Designing a minibinder for a DUF427 domain-containing protein

The target is a DUF427 domain-containing protein, or possibly one domain of it, with this sequence: MNTRRIEPQPGQESVWDYPRPPRLEDSPKHLQIVFNGVTLADTHRAKRVLETSHPPVYYIPPEDIQMEYLVVVTANQGSFCEWKGRAIYYSVVVGEKQAVNAAWSYPNPTPTFAGIKDYLAFYAHLMDACYVDGEQVQPQPGNFYGGWITQDIVGPFKGGAGTWGW

The starting binder is a helical miniprotein of 65 residues: DLEEIRRLIRLITIYTRVLPIVIREYREAGGGWYAERLFLSIIDRIDVIIDLTKELIEKIKEALQ

A model of the two together, with the target as the first chain:
């Protein structure tokens, strides 16, 4: 059945064992985001969303983010999610450097996903660096999905060429 | 057994019902970055429906044996 699945080593997770529909869970891992010399986010209180074929998407409480660097861009352009509601998009601006549409949040999630209300997720490919427990994140391929890949997360991952129907 | 089949049908229904909404928003977006995101999100929903439908077929086969 799951011919794509690679057997995870002890301490690893296979994205092919993640559920559909997505599951929300707490994450105690230390997350950091760096952009143009600023530690934009630093948290041990994130949540993460897990879905089949996707690396985890982390959602960070705004209390742990330097929100003065975030600019709302998409009041009328948010995409709809059946589970999380309508997204708001943000750009990150630090000094002369900016990352357009680099983050998103869900101000009105469904009850099942209420735990991420107003939490922000970030595209790792648009930050200077993102870290999970000190390990630098590799962004999910394809630049559409916002999953964060670390060595404990085993693919193959949806998002690259030839992954339609995953 | 029957509960899992019902769950899968419900999920497929949910993803299918949202498609007209996102398609209308795609048509109204007028191009650019946002329209591309909407297009990709339509395709993503279709991808999920396909995967759920494959799982449903397997569960029906199991129930009939």
């Amino acid at each position: 059945m799951n011919t794509r699945r690679i057997e995870p080593q002890p301490g690893q997770e296979s994205v092919w064992d993640y559920p559909r529909p997505p599951r929300l869970e707490d994450s105690p891992k230390h997350l950091q985001i760096v952009f143009n010399g600023v530690t934009l986010a630093d948290t041990h209180r994130a949540k993460r969303v897990l879905e089949t074929s996707h690396p985890p998407v982390y959602y960070i409480p705004p209390e742990d983010i330097q929100m003065e660097y975030l600019v709302v861009v998409t009041a009328n352009q948010g995409s709809f999610c059946e589970w999380k509601g309508r997204a708001i998009y943000y750009s990150v601006v630090v000094g002369e450097k900016q990352a357009v549409n680099a983050a998103w949040s869900y101000p009105n999630p469904t009850p099942t996903f209420a735990g991420i209300k107003d939490y922000l997720a970030f595209y790792a490919h648009l930050m200077d660096a993102c870290y999970v427990d000190g390990e630098q994140v590799q962004p999910q391929p394809g630049n559409f999905y916002g999953g964060w890949i670390t060595q404990d997360i085993v693919g193959p991952f949806k998002g690259g060429a030839g992954t339609w129907g995953w | 057994d029957l509960e899992e089949i019902r769950r899968l049908i419900r999920l497929i229904t949910i993803y299918t019902r949202v498609l007209p909404i996102v398609i209308r928003e795609y048509r109204e977006a007028g191009g650019g970055w946002y329209a591309e995101r909407l297009f990709l999100s339509i395709i993503d929903r279709i991808d999920v429906i396909i995967d759920l439908t494959k799982e449903l077929i397997e569960k029906i086969k199991e129930a009939l044996q």

The site consists mostly of loops and strands. There the target offers aromatic side chains, including Phe80, Trp83, Tyr89, Phe144 and Trp164, and charged ones, including Arg20, Glu82, Arg86 and Lys158. The binder meets them with two helices. All structures and outcomes here are computed predictions, untested by experiment.

Each mutant is made from the best binder so far, called the incumbent, and compared with it. Mutations always refer to binder positions.

Q: For binding to the target, is the E25D and L40M mutant an upgrade or a downgrade?

A: A predicted upgrade, and it becomes the incumbent. On the binder's first helix, Asp25 keeps the glutamate's salt bridge to target Arg86. On the second, Met40 lies against target Phe144 as leucine does, and its flexible chain also reaches Trp164. This comparison alone cannot divide the credit.

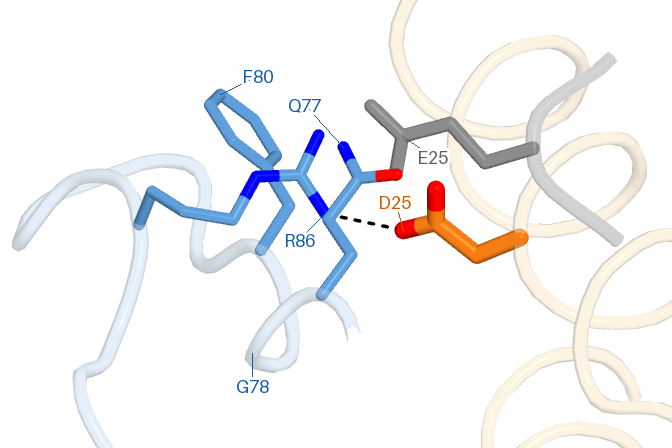
E25D near target Phe80 and Arg86, with the old side chain gray, the new one orange and target residues blue. Only one of the repeated predictions is pictured each time, with dashes for its possible hydrogen bonds; the text goes by what most predictions agree on, which may be fewer bonds.

Q: How is binding affected by D44R with D51N?

A: Very negatively, by prediction, so both are discarded. In the incumbent's second helix, Asp44 pairs with target Lys158, and Asp51 with target Arg4 and Arg20. The mutant cannot be placed reliably on the target. Reversing one charge and removing another probably suits this basic patch poorly.

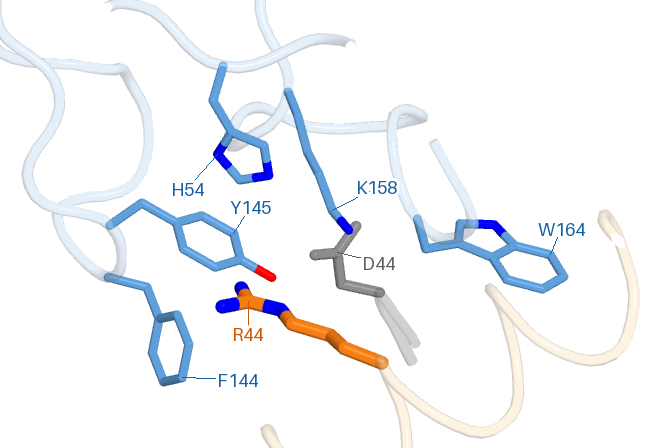
D44R beside target His54, Tyr145 and Lys158.

Q: Is binding lost with L11R and D51E?

A: Yes, predicted binding declines steeply, and the incumbent stays. Binder Leu11, on the first helix, nestles against target Pro21 and Trp83, while binder Asp51 pairs with target arginines. No dependable bound structure emerges for the mutant. Because D51E conserves charge, arginine in a nonpolar spot is the likelier cause.

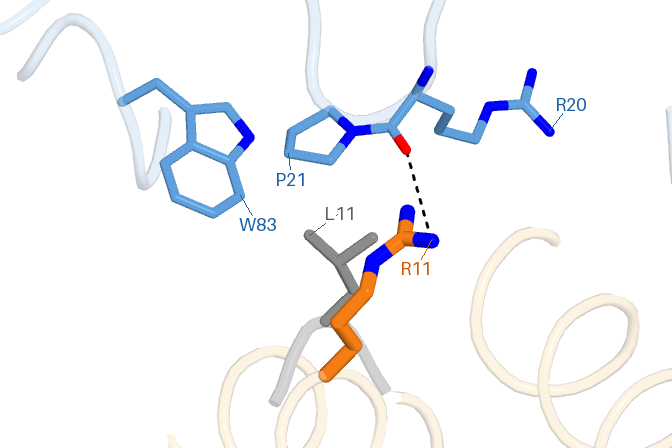
L11R beside target Arg20, Pro21 and Trp83.

Q: Is the L11E mutant worth synthesizing if my goal is tighter binding?

A: No, it is expected to bind far worse and is dropped. Replacing just the leucine against target Pro21 and Trp83 leaves the binder's placement uncertain. Together with the arginine mutant, this suggests that these rings need a hydrophobic partner and tolerate neither charge.

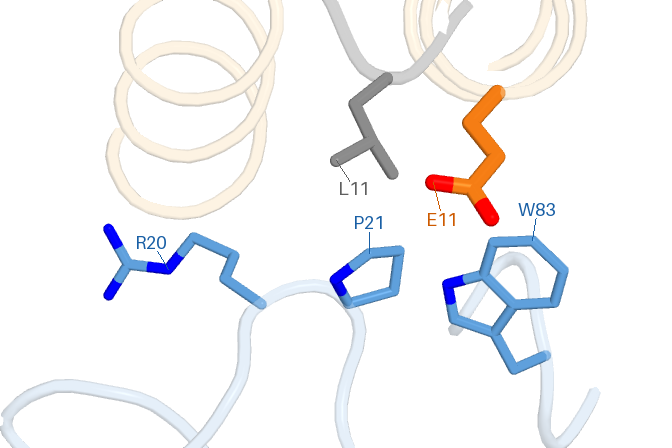
L11E with target Arg20, Pro21 and Trp83.

Q: If the incumbent acquires D25E, which direction does binding move?

A: Downward, the prediction says, so binder Asp25 stays. Either acid pairs with target Arg86, but with glutamate, binder Ile21 loses touch with target Phe80. The shorter acid may let the first helix sit closer. Since binder Met40 remains, this reversal shows that aspartate makes its own contribution.

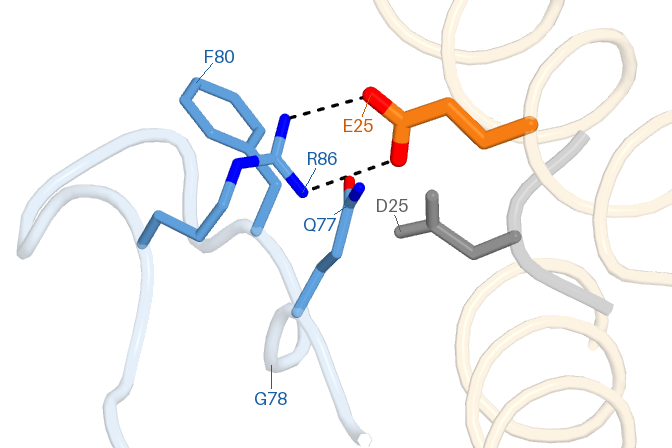
D25E near target Gly78, Phe80 and Arg86.

Q: Can you tell me whether binding gets worse or better with D44G?

A: Worse, as modelled, and the mutation is not kept. Binder Asp44 hydrogen bonds to target Tyr145 and forms a salt bridge with Lys158, whereas glycine only grazes Tyr145. Losing these polar contacts probably explains the decline, and glycine may also loosen the helix.

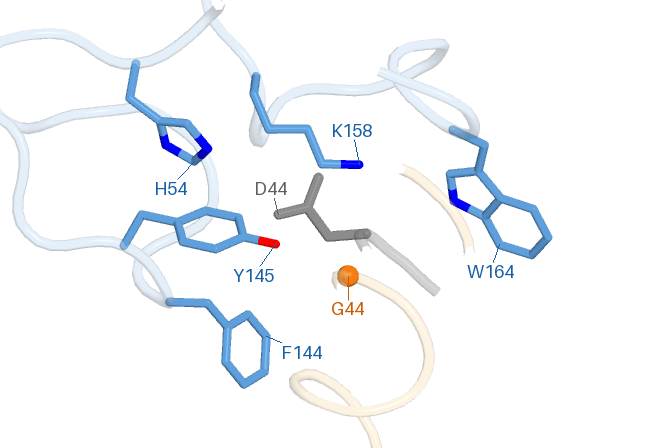
D44G among target Phe144, Tyr145 and Lys158.

Q: Is the R37K mutant an upgrade or a downgrade for binding?

A: A computed upgrade, making it the new incumbent. Binder Arg37, on the second helix, hydrogen bonds to target Tyr89 and Tyr123 and rests on Phe144. Lysine gives up the Tyr123 bond, keeps the other contacts and adds packing against Tyr89. Its slimmer tip may fit better among these aromatic rings.

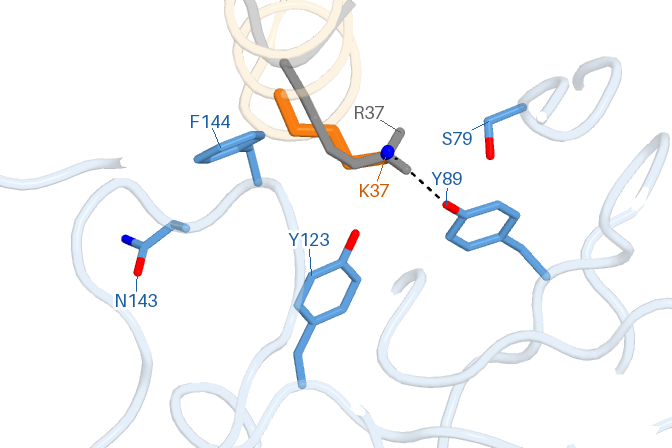
R37K among target Tyr89, Tyr123 and Phe144.

Q: How does Y15L affect binding?

A: Negatively, in the prediction, so the first helix keeps Tyr15. The tyrosine hydrogen bonds to target Glu51 and lies against Glu82 and Trp83. Leucine retains only the Glu82 contact. The position appears to benefit from a broad ring with a polar tip.

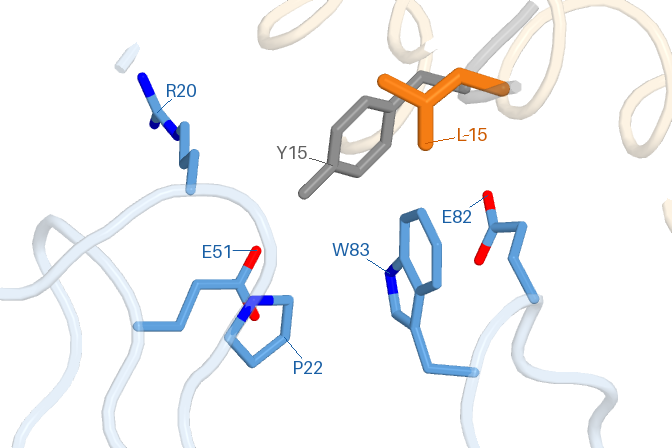
Y15L near target Glu51, Glu82 and Trp83.

Q: Is binding lost with Y34F and V48T?

A: No, a gain is predicted, and both second-helix mutations join the incumbent. Binder Tyr34 bonds to the backbone of target Ser79 and touches Tyr89. Phenylalanine forfeits that bond but settles against target Asn76, Gly78, Tyr89 and Asn101. Binder Thr48 keeps valine's contact with target Arg20 and adds a hydrogen bond to it. Either mutation, or both, could be responsible.

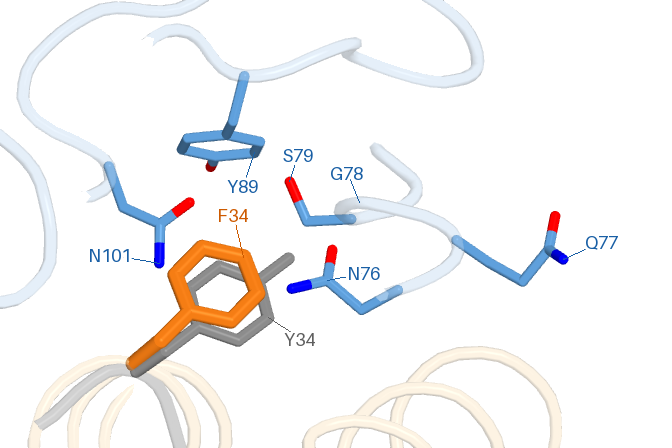
Y34F among target Gly78, Ser79, Tyr89 and Asn101.

Q: For tighter binding, is a mutant with L38I and R45M worth making?

A: No, its predicted binding is much worse, and neither second-helix mutation is kept. Binder residue 38 touches target Ser79 either way. Binder Arg45, however, bonds to the backbone of target Phe80 and pairs with Glu82, while methionine finds no lasting contact. That loss is the more plausible cause.

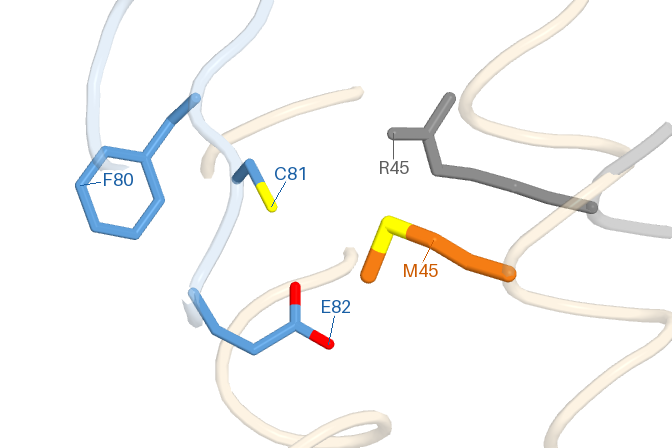
R45M beside target Phe80, Cys81 and Glu82.

Q: Suppose the incumbent acquires S41G. Which way does binding move?

A: Upward, as computed, and the mutant takes over. Serine and glycine alike only brush target Phe144 from the second helix, so the local contacts do not explain the gain. Elsewhere, binder Tyr15 gains a hydrogen bond to target Trp83, and binder Asp51 loses its salt bridge to target Arg20. Removing the side chain may let the binder settle differently.

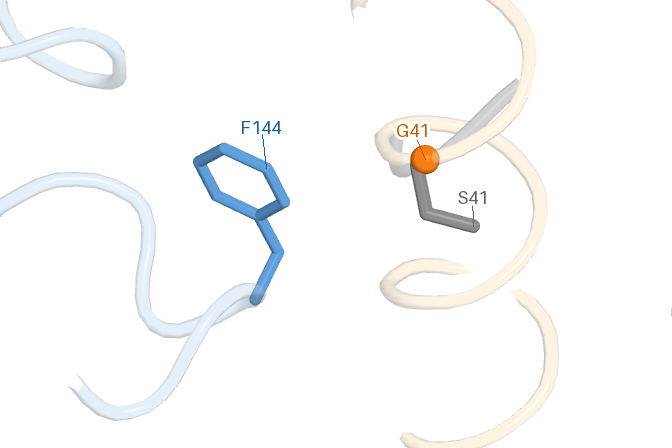
S41G next to target Phe144.

Q: Can you tell me, please, whether R45H makes binding worse or better?

A: Far worse, by prediction, so binder Arg45 stays. Histidine hydrogen bonds to target Glu82, but the salt bridge and the bond to the target's Phe80 backbone disappear. Shorter and mostly uncharged, it seems no more able than methionine to supply arginine's combination of reach and charge.

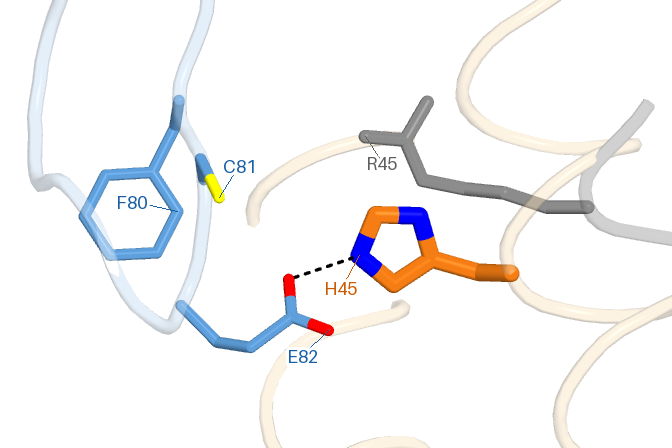
R45H with target Phe80, Cys81 and Glu82.

Q: Does F34W upgrade or downgrade binding?

A: It is a large predicted downgrade and is set aside. At binder position 34, tryptophan still touches target Gly78 and Tyr89 but trades Asn101 for Asn76 and Ser79. Neighboring binder Trp33 shifts from target Leu126 to Phe144, and binder Asp25 loses a backbone bond to target Phe80. The bigger ring may push the binder out of position.

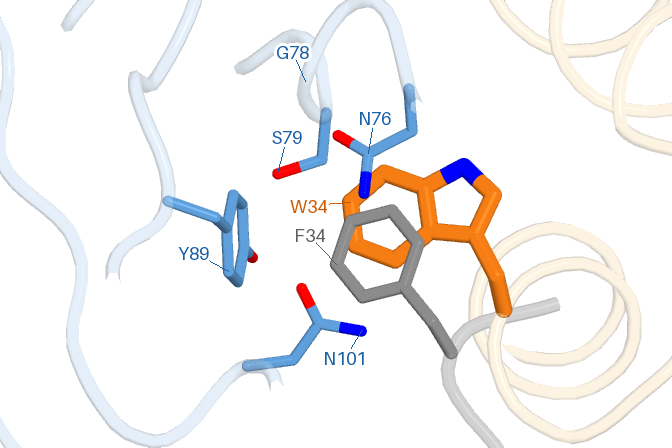
F34W among target Asn76, Ser79, Tyr89 and Asn101.

Q: How is binding affected by F34R?

A: The modelled effect is strongly negative, and binder Phe34 remains. Arginine leaves target Gly78, Tyr89 and Asn101 for Asn76 and Gln77, bonding to the latter's backbone. It also brings positive charge close to target Arg86. Lost aromatic packing and repulsion probably outweigh the new bond.

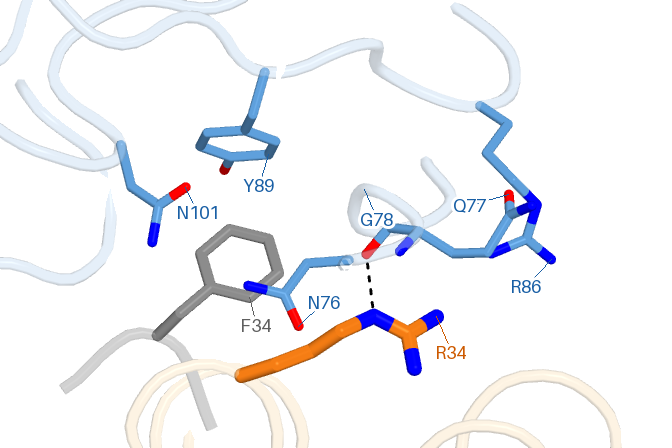
F34R near target Gln77, Arg86 and Tyr89.

Q: Is binding lost with A29L and L52H?

A: Yes, predicted binding falls sharply, and both are dropped. Binder Ala29, on the first helix, has no consistent target contact, and leucine there only skims target Asn76. Binder residue 52, on the second, grazes target Arg20 before and after. These contacts explain little, although binder Tyr15 and Asp25 lose hydrogen bonds, hinting at a wider shift.

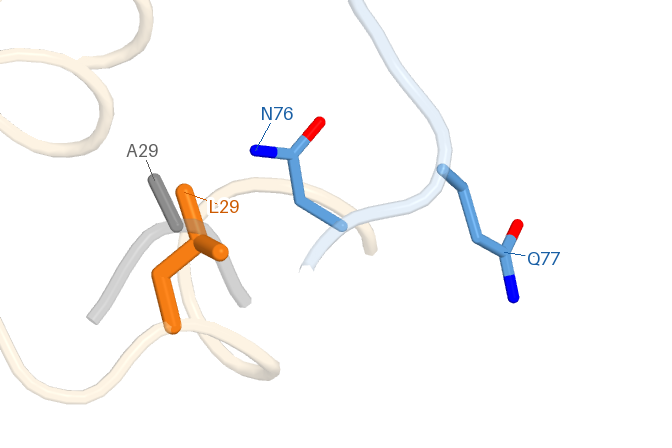
A29L beside target Asn76 and Gln77.

Q: Is D25E, made in the present incumbent, worth synthesizing for tighter binding?

A: No, this time it is expected to bind far worse, and the incumbent holds. Binder Asp25 now bonds to the backbone of target Phe80 as well as pairing with Arg86. Glutamate keeps only the salt bridge, and binder Ile21 again parts from target Phe80. With charge unchanged, the extra length seems to be the problem.

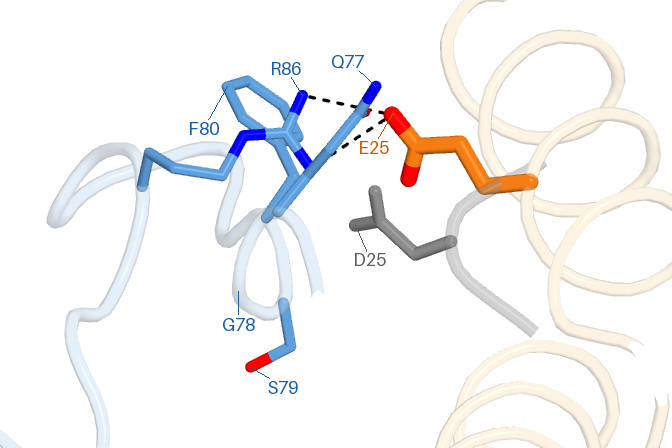
D25E with target Ser79, Phe80 and Arg86.

Q: If the incumbent takes on F34R and D47E, where does binding go?

A: Steeply downward, as predicted, so neither is kept. Binder Arg34 again abandons target Tyr89 and approaches Arg86. On the second helix, Glu47 preserves aspartate's salt bridge to target Lys158 and its bond to the Gly165 backbone. F34R alone suffices for a large decline, and D47E does not rescue it.

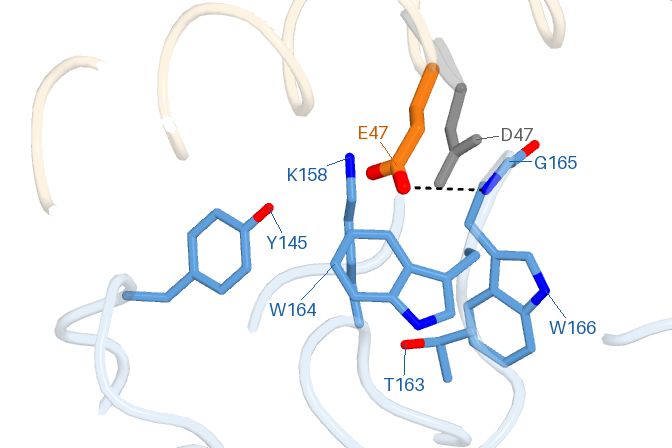
D47E near target Lys158, Trp164 and Gly165.

Q: Can you say whether binding gets worse or better with D25L?

A: Much worse, according to the prediction, and binder Asp25 stays. Leucine rests against target Ser79 but can neither pair with Arg86 nor bond to the Phe80 backbone. Nonpolar contact appears a poor substitute here.

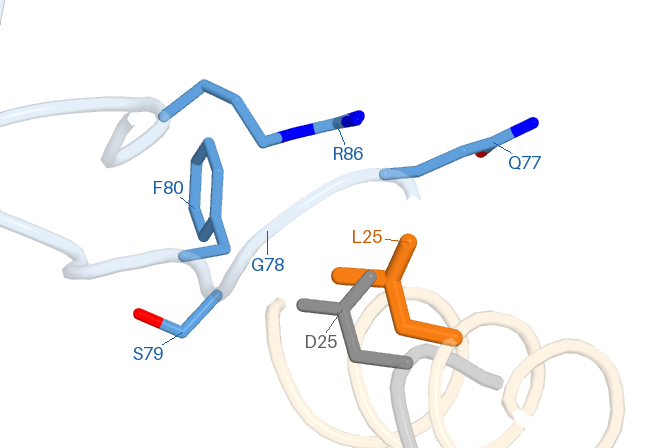
D25L beside target Ser79, Phe80 and Arg86.

Q: For binding, is the R7Q mutant an upgrade or a downgrade?

A: Neither; it is a predicted sideways move, and the incumbent stays. Binder Arg7, on the first helix, bonds to the backbone of target Arg20, while glutamine makes no persistent contact. That bond apparently contributes little.

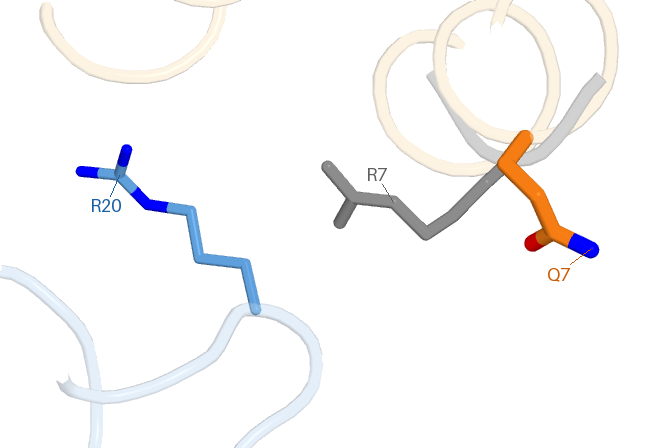
R7Q next to target Arg20.

The best design overall carries E25D, Y34F, R37K, L40M, S41G and V48T. It is predicted to bind far better than the start, with a confidently modelled interface. Its sequence is: DLEEIRRLIRLITIYTRVLPIVIRDYREAGGGWFAEKLFMGIIDRIDTIIDLTKELIEKIKEALQ

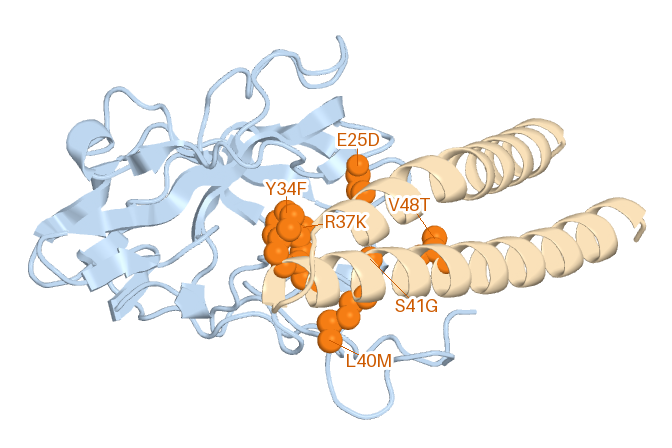
The whole final complex, with the target pale blue, the binder pale orange and side chains that differ from the start as orange spheres.

On the binder's first helix, the predictions favor hydrophobic Leu11 against target Pro21 and Trp83, and Tyr15 for packing and hydrogen bonds around target Glu51 and Trp83. Binder position 25 calls for a short acid, aspartate, which reaches both target Arg86 and the Phe80 backbone. Binder Ile14, Val18 and Ile21 add nonpolar contact but are untested.

On the second helix, they favor phenylalanine at 34 and lysine at 37 beside target Tyr89, arginine at 45 for target Phe80 and Glu82, and glycine over serine at 41. Binder aspartates at 44, 47 and 51 face the target's Lys158 and Arg4, with the clearest evidence at 44. Binder Met40 and Thr48 arrive in favorable pairs, so their separate worth is unknown.

The predictions argue against charge at binder position 11, leucine at 15, glutamate or leucine at 25, a bulkier or positive side chain at 34, and giving up Asp44 or Arg45.